Q: A phenylalanine on one strand of a Vibrio N-acetyltransferase meets four side chains of a 64-residue minibinder.

The target sequence is MYEIRKAKNSDYEFLFELKKSAEFEPIKAVFGWDESVQREIHRNEWDEEKPTIIEVDGVAVGSYLMQFHSEHIYFGRFFLLPEYQGKGIGSQVLKVVITIAEQKSLPIKLCYLQGNRVGQLYKRLGFEVIGQDEQFVHMLKPRL

The starting binder is MLTKRQRIKRKLLRIYRRIKGPEGEGISPDDVDPEEVLASVPKDDPEAKYAVRYLIAFLKKLDQ

Folding the sequences together gives this model.
Amino acid sequence: MYEIRKAKNSDYEFLFELKKSAEFEPIKAVFGWDESVQREIHRNEWDEEKPTIIEVDGVAVGSYLMQFHSEHIYFGRFFLLPEYQGKGIGSQVLKVVITIAEQKSLPIKLCYLQGNRVGQLYKRLGFEVIGQDEQFVHMLKPRL
Amino acid sequence: MLTKRQRIKRKLLRIYRRIKGPEGEGISPDDVDPEEVLASVPKDDPEAKYAVRYLIAFLKKLDQ
């Protein structure tokens, strides 16, 4: 069982390390890893909008961002610590997001780096690739 | 044959032109300013913002 909460300032460093744990390998493969560049990206993303924190037994273990736009929902910054992967938490979170999208009659759009295994989960939950290139995969879950 | 850097600059320009429309049509790939592209992304296009941030990171790595 998991719970969610809003991010707070004390989550800043956790969220950087969480993103690094989830995306280091695809970033390294596609771009090469540069710590100072990634910390600047993290600072900018944090200043722009804080994500939702996923907790298990009161401990922060993951995140996601859900943004409501006029014609779609954006889903991003979706990460879980490695020891909490493969336990159904990710699919449970996504199913809640999909239910919200269905209730609002909006499609869901997302983007992830080539080589990220998260794409397999999205495909299993009905997301379709709508475009891709050497670096990025763009997916859509259509409106009902 | 385009280099990786040239392909990234062309991709940034393609995003910029989509955002700016006619105002972006006179710019060559070599002249595109990656930070101006990022600043131009509208609030309701977070997918473009995600992509542009990573493309900028890639350009910085290639220039090292």

How do they fit together?

A: All structures and outcomes here are computed from modelled interfaces, not measured. That phenylalanine is the target's Phe136. The binder lays helix 3 across it and the target's Phe31 and Tyr74, while helix 1 reaches the target's acidic loop at Asp133 and Glu134. Each trial mutates the template, meaning the best binder so far.

Q: The first trial makes p.Ala51Val and p.Leu55Met in helix 3, where both old residues rest on the target's Phe136. What happens?

A: Predicted binding is improved, and this becomes the template. Both new residues keep that contact, Met55 also reaches the target's Phe31 and Gln135, and the binder's Glu47 gains a hydrogen bond to target His138. Fuller nonpolar coverage may explain it, though neither mutation is tested alone.

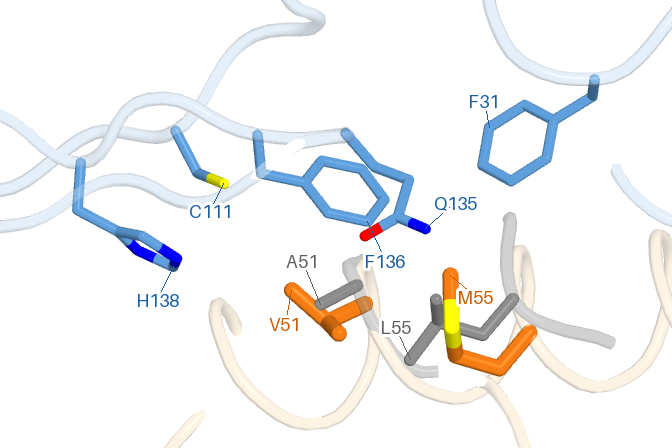
Mutations p.Ala51Val and p.Leu55Met near Phe31, Gln135 and Phe136, with old side chains gray, new ones orange and target residues blue. Here and below, any dashes link polar atoms that lie close in one sampled model; the description keeps to bonds found in a majority of the models.

Q: What about p.Glu47Met with p.Phe58Leu? Glu47 lies against the target's Tyr74, forms a salt bridge with Lys109 and hydrogen-bonds to His138; Phe58 touches target Phe31.

A: The pair comes out far behind in the prediction. The binder shifts, Met47 meets the target's Cys111 and Phe136, and Leu58 meets Val37. Both helix 1 salt bridges disappear. Methionine cannot replace a carboxylate's polar bonds, which may have helped fix the pose.

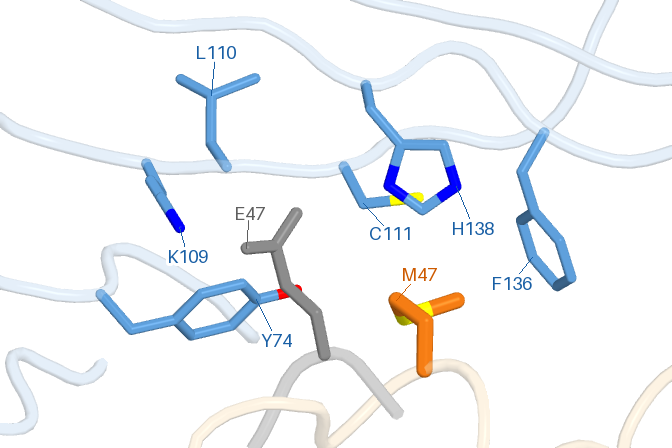
Mutation p.Glu47Met with target Tyr74, Lys109, Cys111, Phe136 and His138.

Q: And p.Arg53Gln with p.Tyr54Thr? Arg53 pairs with the target's Glu48. Tyr54 hydrogen-bonds to target Lys19 and contacts Ile27, Phe31, Ile41 and Phe136.

A: This is expected to be a weaker binder. Gln53 touches the target's Asn44 but makes no salt bridge, and Thr54 retains only Phe31 and Ile41. Threonine is probably too short to span the pocket that tyrosine fills.

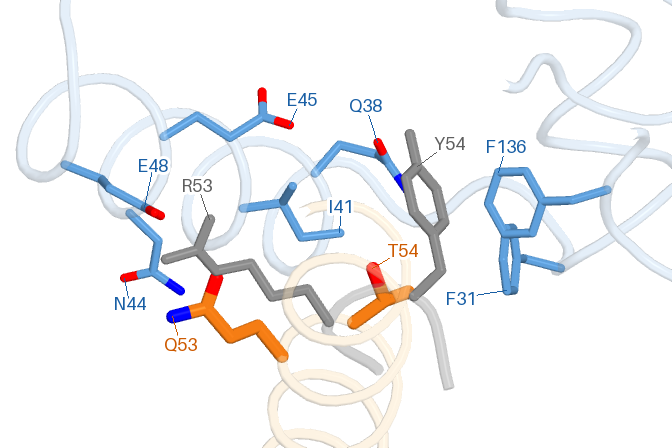
Mutations p.Arg53Gln and p.Tyr54Thr with target Phe31, Ile41, Asn44 and Glu48.

Q: Take p.Glu25Lys, p.Tyr50Gln and p.Ala57Gly. Glu25 is in a loop with no lasting target contact; in helix 3, Tyr50 sits against the target's Cys111 and Phe136, and Ala57 against Ile41.

A: Together they are predicted to be helpful, and all three enter the template. Gln50 hydrogen-bonds to the target's Tyr74, Gly57 only grazes Val37, and Lys25 still has no steady partner. The binder's Lys61 gains target Gly32, while Met55 leaves Phe136. Less bulk and a new polar bond may seat the helix better, but the credit cannot be divided.

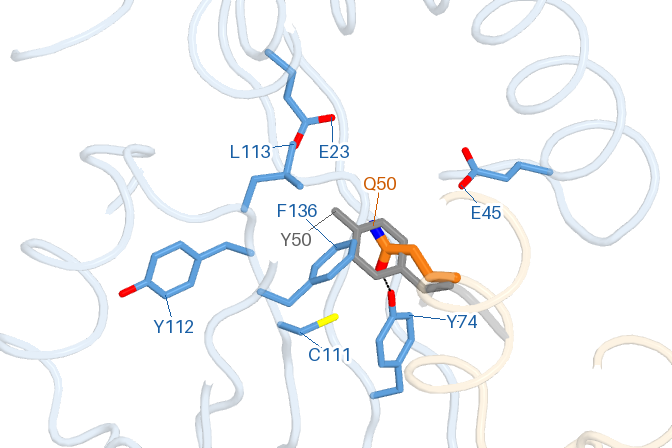
Mutation p.Tyr50Gln with target Tyr74, Cys111 and Phe136.

Q: What of p.Glu47Tyr, p.Gln50Ile and p.Gly57Met? Glu47 bonds to the target's Lys109 and His138, Gln50 bonds to Tyr74, and Gly57 brushes Val37.

A: Predicted binding is greatly reduced. Tyr47 hydrogen-bonds to the target's Asp133 and His138, Ile50 meets Phe136, and Met57 spreads over Val37, Glu40 and Ile41. Yet the links to target Lys109 and Tyr74 go, as does the bond from binder Tyr54 to target Lys19. Added bulk seems a poor exchange for those polar pairings.

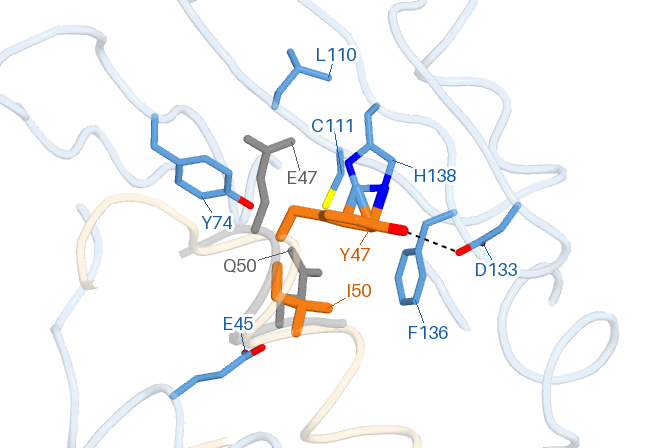
Mutations p.Glu47Tyr and p.Gln50Ile with target Tyr74, Asp133, Phe136 and His138.

Q: How do p.Arg53Ser and p.Phe58Trp fare? Arg53 contacts the target's Asn44 and Glu48, and Phe58 contacts Phe31.

A: They are expected to hurt badly, and no reliable pose emerges. Serine cannot supply the salt bridge, and tryptophan may be too large beside the target's Phe31, but both explanations are inferences.

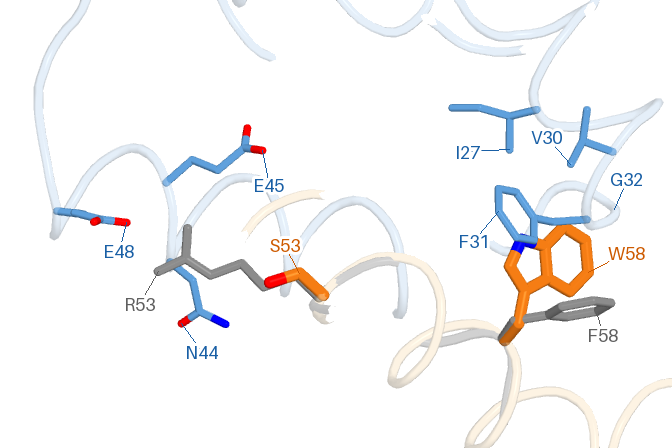
Mutations p.Arg53Ser and p.Phe58Trp laid onto the template's pose, with target Phe31, Asn44 and Glu48.

Q: Consider p.Lys11Leu, p.Val51Thr and p.Lys61Ile. Lys11, in helix 1, forms a salt bridge with the target's Asp133 and a hydrogen bond with Gln135. Val51 touches target Phe136, and Lys61 lies along Gly32 and Asp34.

A: A much weaker binder is expected, and its placement is uncertain. Two positive charges vanish from beside acidic loops, and a hydroxyl is introduced where valine met an aromatic ring. Any of these could contribute.

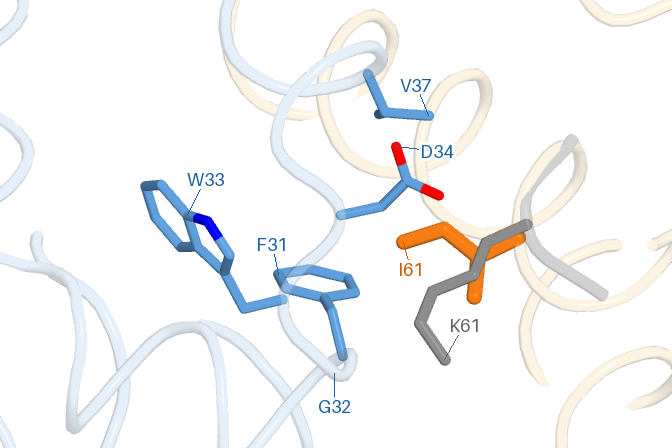
Mutation p.Lys61Ile with target Gly32, Trp33 and Asp34.

Q: What follows from p.Pro46Glu, p.Arg53Gln and p.Phe58Met? Pro46, early in helix 3, rests on the target's His69 and Tyr74; Arg53 pairs with Glu48, and Phe58 meets Phe31.

A: The set is predicted to be very harmful. The pose moves, and Glu46 gains a salt bridge to the target's Arg77 but sits near the like-charged Glu48. Gln53 and Met58 only skim the surface, and the binder's Arg7 and Lys11 lose their salt bridges. Swapping positive charge for negative near target Glu48 is plausibly part of the cost.

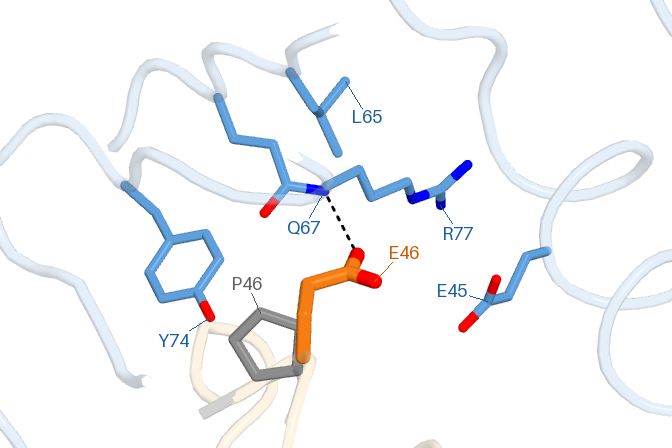
Mutation p.Pro46Glu with target Gln67, Tyr74 and Arg77, the old binder laid onto the new pose.

Q: And p.Lys49Arg with p.Arg53His? Both old residues form salt bridges with the target's Glu48.

A: In the prediction, this comes out well behind. Arg49 keeps its bridge, while His53 still touches the target's Asn44 but offers Glu48 only a hydrogen bond. The binder's Glu47 also loses packing against target Lys109 and Leu110. Histidine is shorter and mostly neutral, though these modest changes hardly explain so large a drop.

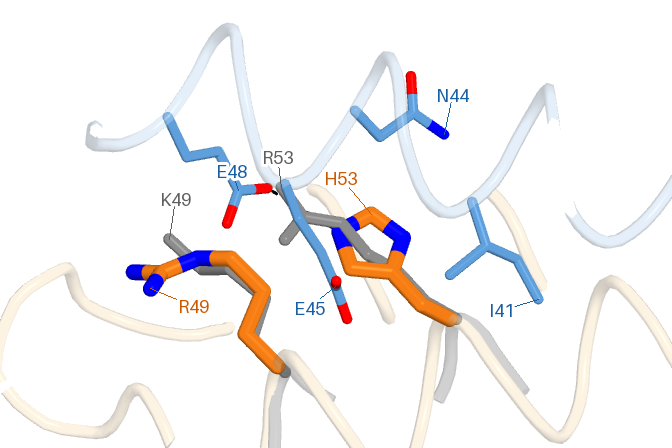
Mutations p.Lys49Arg and p.Arg53His with target Asn44 and Glu48.

Q: Suppose the mutations are p.Lys11Ala, p.Glu47Asn and p.Gln50Asn. The old residues bond to the target's Asp133 and Gln135, Lys109 and His138, and Tyr74, respectively.

A: Predicted binding falls sharply, and the binder has no dependable position. Two salt-bridging charges are removed, and asparagine may be too short to make the hydrogen bonds of glutamate or glutamine.

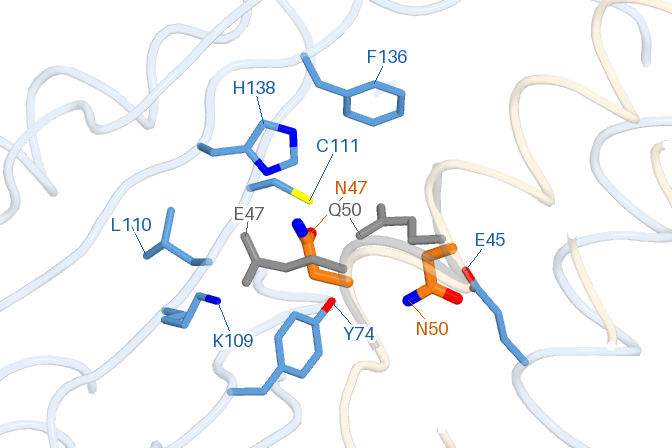
Mutations p.Glu47Asn and p.Gln50Asn laid onto the template's pose, with target Tyr74, Lys109 and His138.

Q: What if p.Lys11Ala comes with p.Arg53Glu? Lys11 pairs with the target's Asp133, and Arg53 with Glu48.

A: That is expected to hurt severely, with no trustworthy pose to inspect. Alanine cannot form the first salt bridge, and glutamate would probably turn the second into a repulsion.

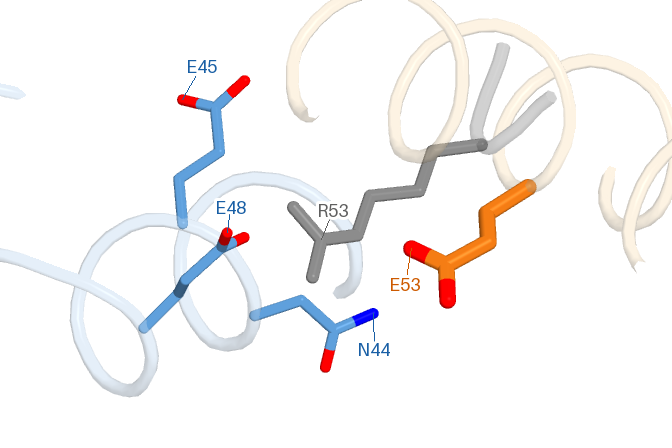
Mutation p.Arg53Glu with target Asn44, Glu45 and Glu48.

Q: How about p.Gln50Ala and p.Phe58Arg, where Gln50 bonds to the target's Tyr74 and Phe58 leans on Phe31?

A: The variant is expected to be a far weaker binder, and its docking is unresolved. Alanine has no side-chain group for the hydrogen bond, and arginine may suit the aromatic contact poorly.

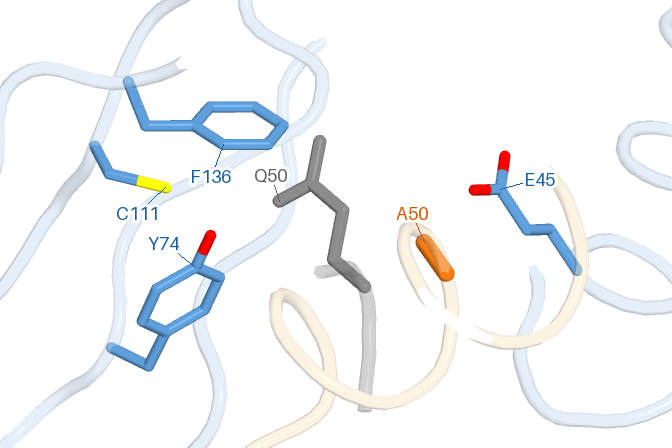
Mutation p.Gln50Ala with target Tyr74, Cys111 and Phe136.

Q: Take p.Lys11Asn with p.Lys49Tyr. These lysines pair with the target's Asp133 and Glu48, respectively.

A: The combination is predicted to be highly harmful and yields no convincing arrangement. Both replacements can hydrogen-bond but are uncharged, which suggests that polarity alone is not enough for at least one of these acids.

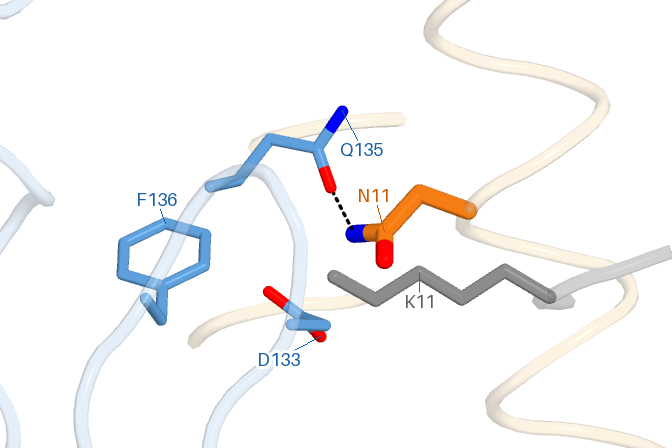
Mutation p.Lys11Asn with target Asp133, Gln135 and Phe136.

Q: What do p.Lys11Pro and p.Gln50Arg do? Lys11 engages the target's Asp133 and Gln135, and Gln50 engages Tyr74.

A: They come out a long way behind in the prediction. Pro11 hardly reaches the loop, though the binder's Arg14 takes over the bridge to target Asp133. Arg50 pairs with the target's Glu23, bonds to the Cys111 backbone and touches Phe136. Proline may strain helix 1, so arginine's own effect remains unknown.

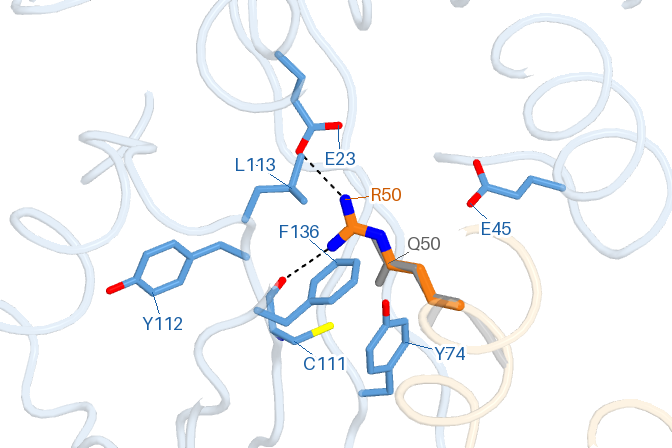
Mutation p.Gln50Arg with target Glu23, Tyr74, Cys111 and Phe136.

Q: And p.Glu47Lys with p.Tyr54Glu? Glu47 pairs with the target's Lys109; Tyr54 bonds to Lys19 and Glu23 amid the target's nonpolar side chains.

A: Predicted binding is heavily reduced, leaving the pose undetermined. Lys47 would face another positive charge, and Glu54 would put a carboxylate in a largely hydrophobic pocket. Either might be enough.

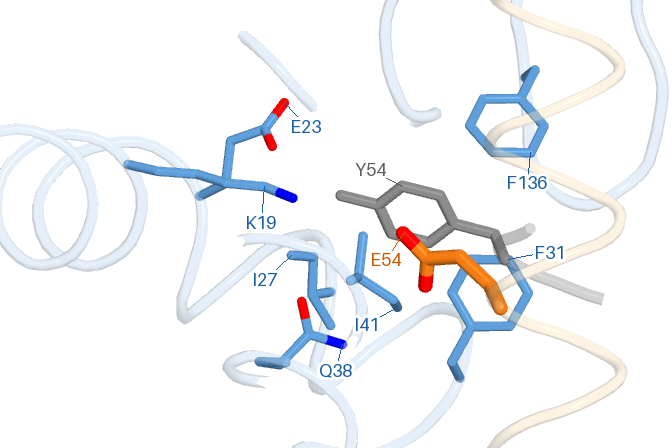
Mutation p.Tyr54Glu with target Lys19, Glu23, Ile27, Phe31 and Phe136.

Q: Consider p.Lys43Pro, p.Asp44Glu and p.Tyr54Lys. In the loop before helix 3, Lys43 grazes the target's His69 and Asp44 rests on it. Tyr54 contacts target Ile27, Phe31, Ile41 and Phe136.

A: These are expected to hurt greatly, and no settled pose appears. Lysine lacks tyrosine's broad ring and could repel the target's Lys19, although the altered loop may also matter.

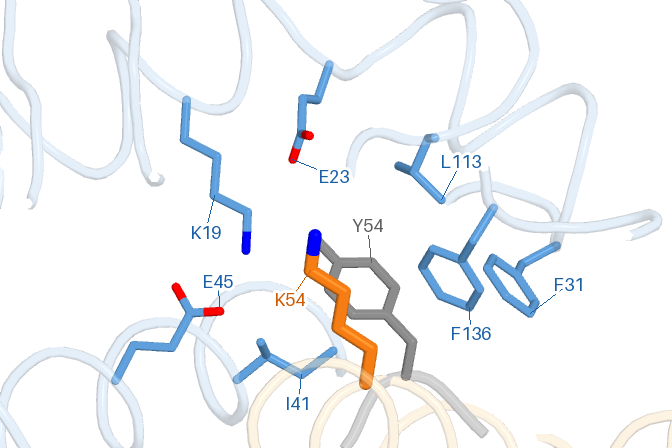
Mutation p.Tyr54Lys with target Lys19, Glu23, Phe31 and Phe136.

Q: What about p.Pro46Thr and p.Leu62Glu? Pro46 sits on the target's His69 and Tyr74, while Leu62, late in helix 3, has no consistent target contact.

A: This is expected to be a stronger binder and becomes the template. Thr46 stays against the target's Tyr74 and hydrogen-bonds to Gln67, while Glu62 has no steady partner. The binder's Lys4 and Asp44 gain hydrogen bonds to target Val30 and His72, though Met55 loses Phe31 and Gln135. A small, neutral hydroxyl side chain may suit this polar edge, but its effect is not isolated.

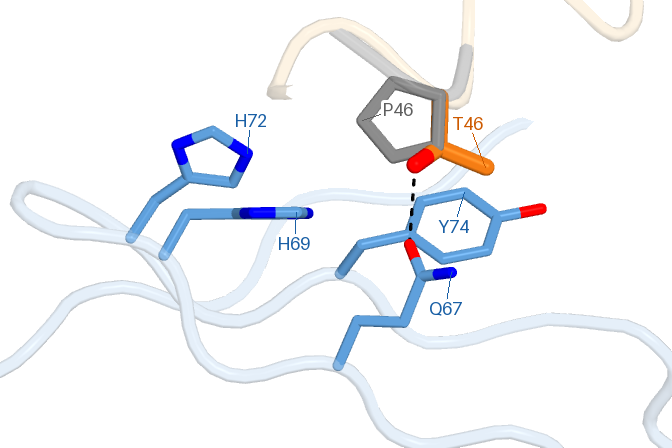
Mutation p.Pro46Thr with target Gln67, His69, His72 and Tyr74.

Q: Which design is best overall?

A: That last template, which comes out far ahead of the start in the prediction and has a confidently modelled interface. It carries p.Glu25Lys, p.Pro46Thr, p.Tyr50Gln, p.Ala51Val, p.Leu55Met, p.Ala57Gly and p.Leu62Glu.

Its sequence is MLTKRQRIKRKLLRIYRRIKGPEGKGISPDDVDPEEVLASVPKDDTEAKQVVRYMIGFLKKEDQ

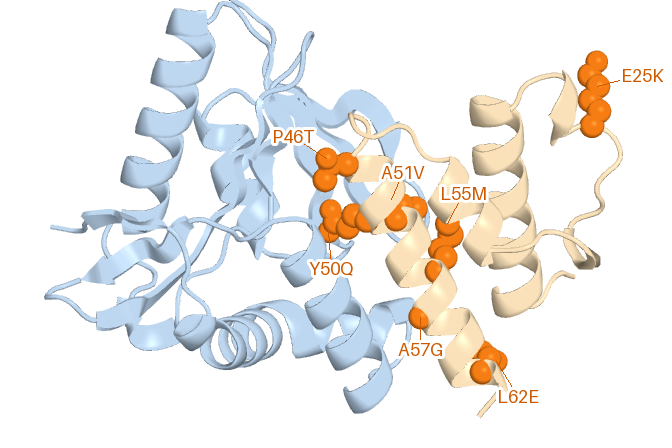
The final complex, with the target pale blue, the binder pale orange and side chains that differ from the start as orange spheres.

Q: What does this target want from a binder?

A: The predictions favor a nonpolar core ringed by matched charges. The binder's Tyr54 spans the target's Ile27, Phe31 and Phe136 while bonding to Lys19 and Glu23; binder Val51 and Phe58 cover those two phenylalanines. Positive side chains at binder positions 7, 11, 49 and 53 meet the target's Glu134, Asp133 and Glu48, and an acid at 47 meets its Lys109 and His138. Neutral hydrogen-bonding residues at 46 and 50 suit the target's Gln67 and Tyr74, with a small residue at 57.

Since mutations always come in groups, individual preferences remain inferences. Still, the predictions argue against removing or reversing the paired charges, replacing the aromatic residues at 54 and 58, or trading polar bonds for bulk.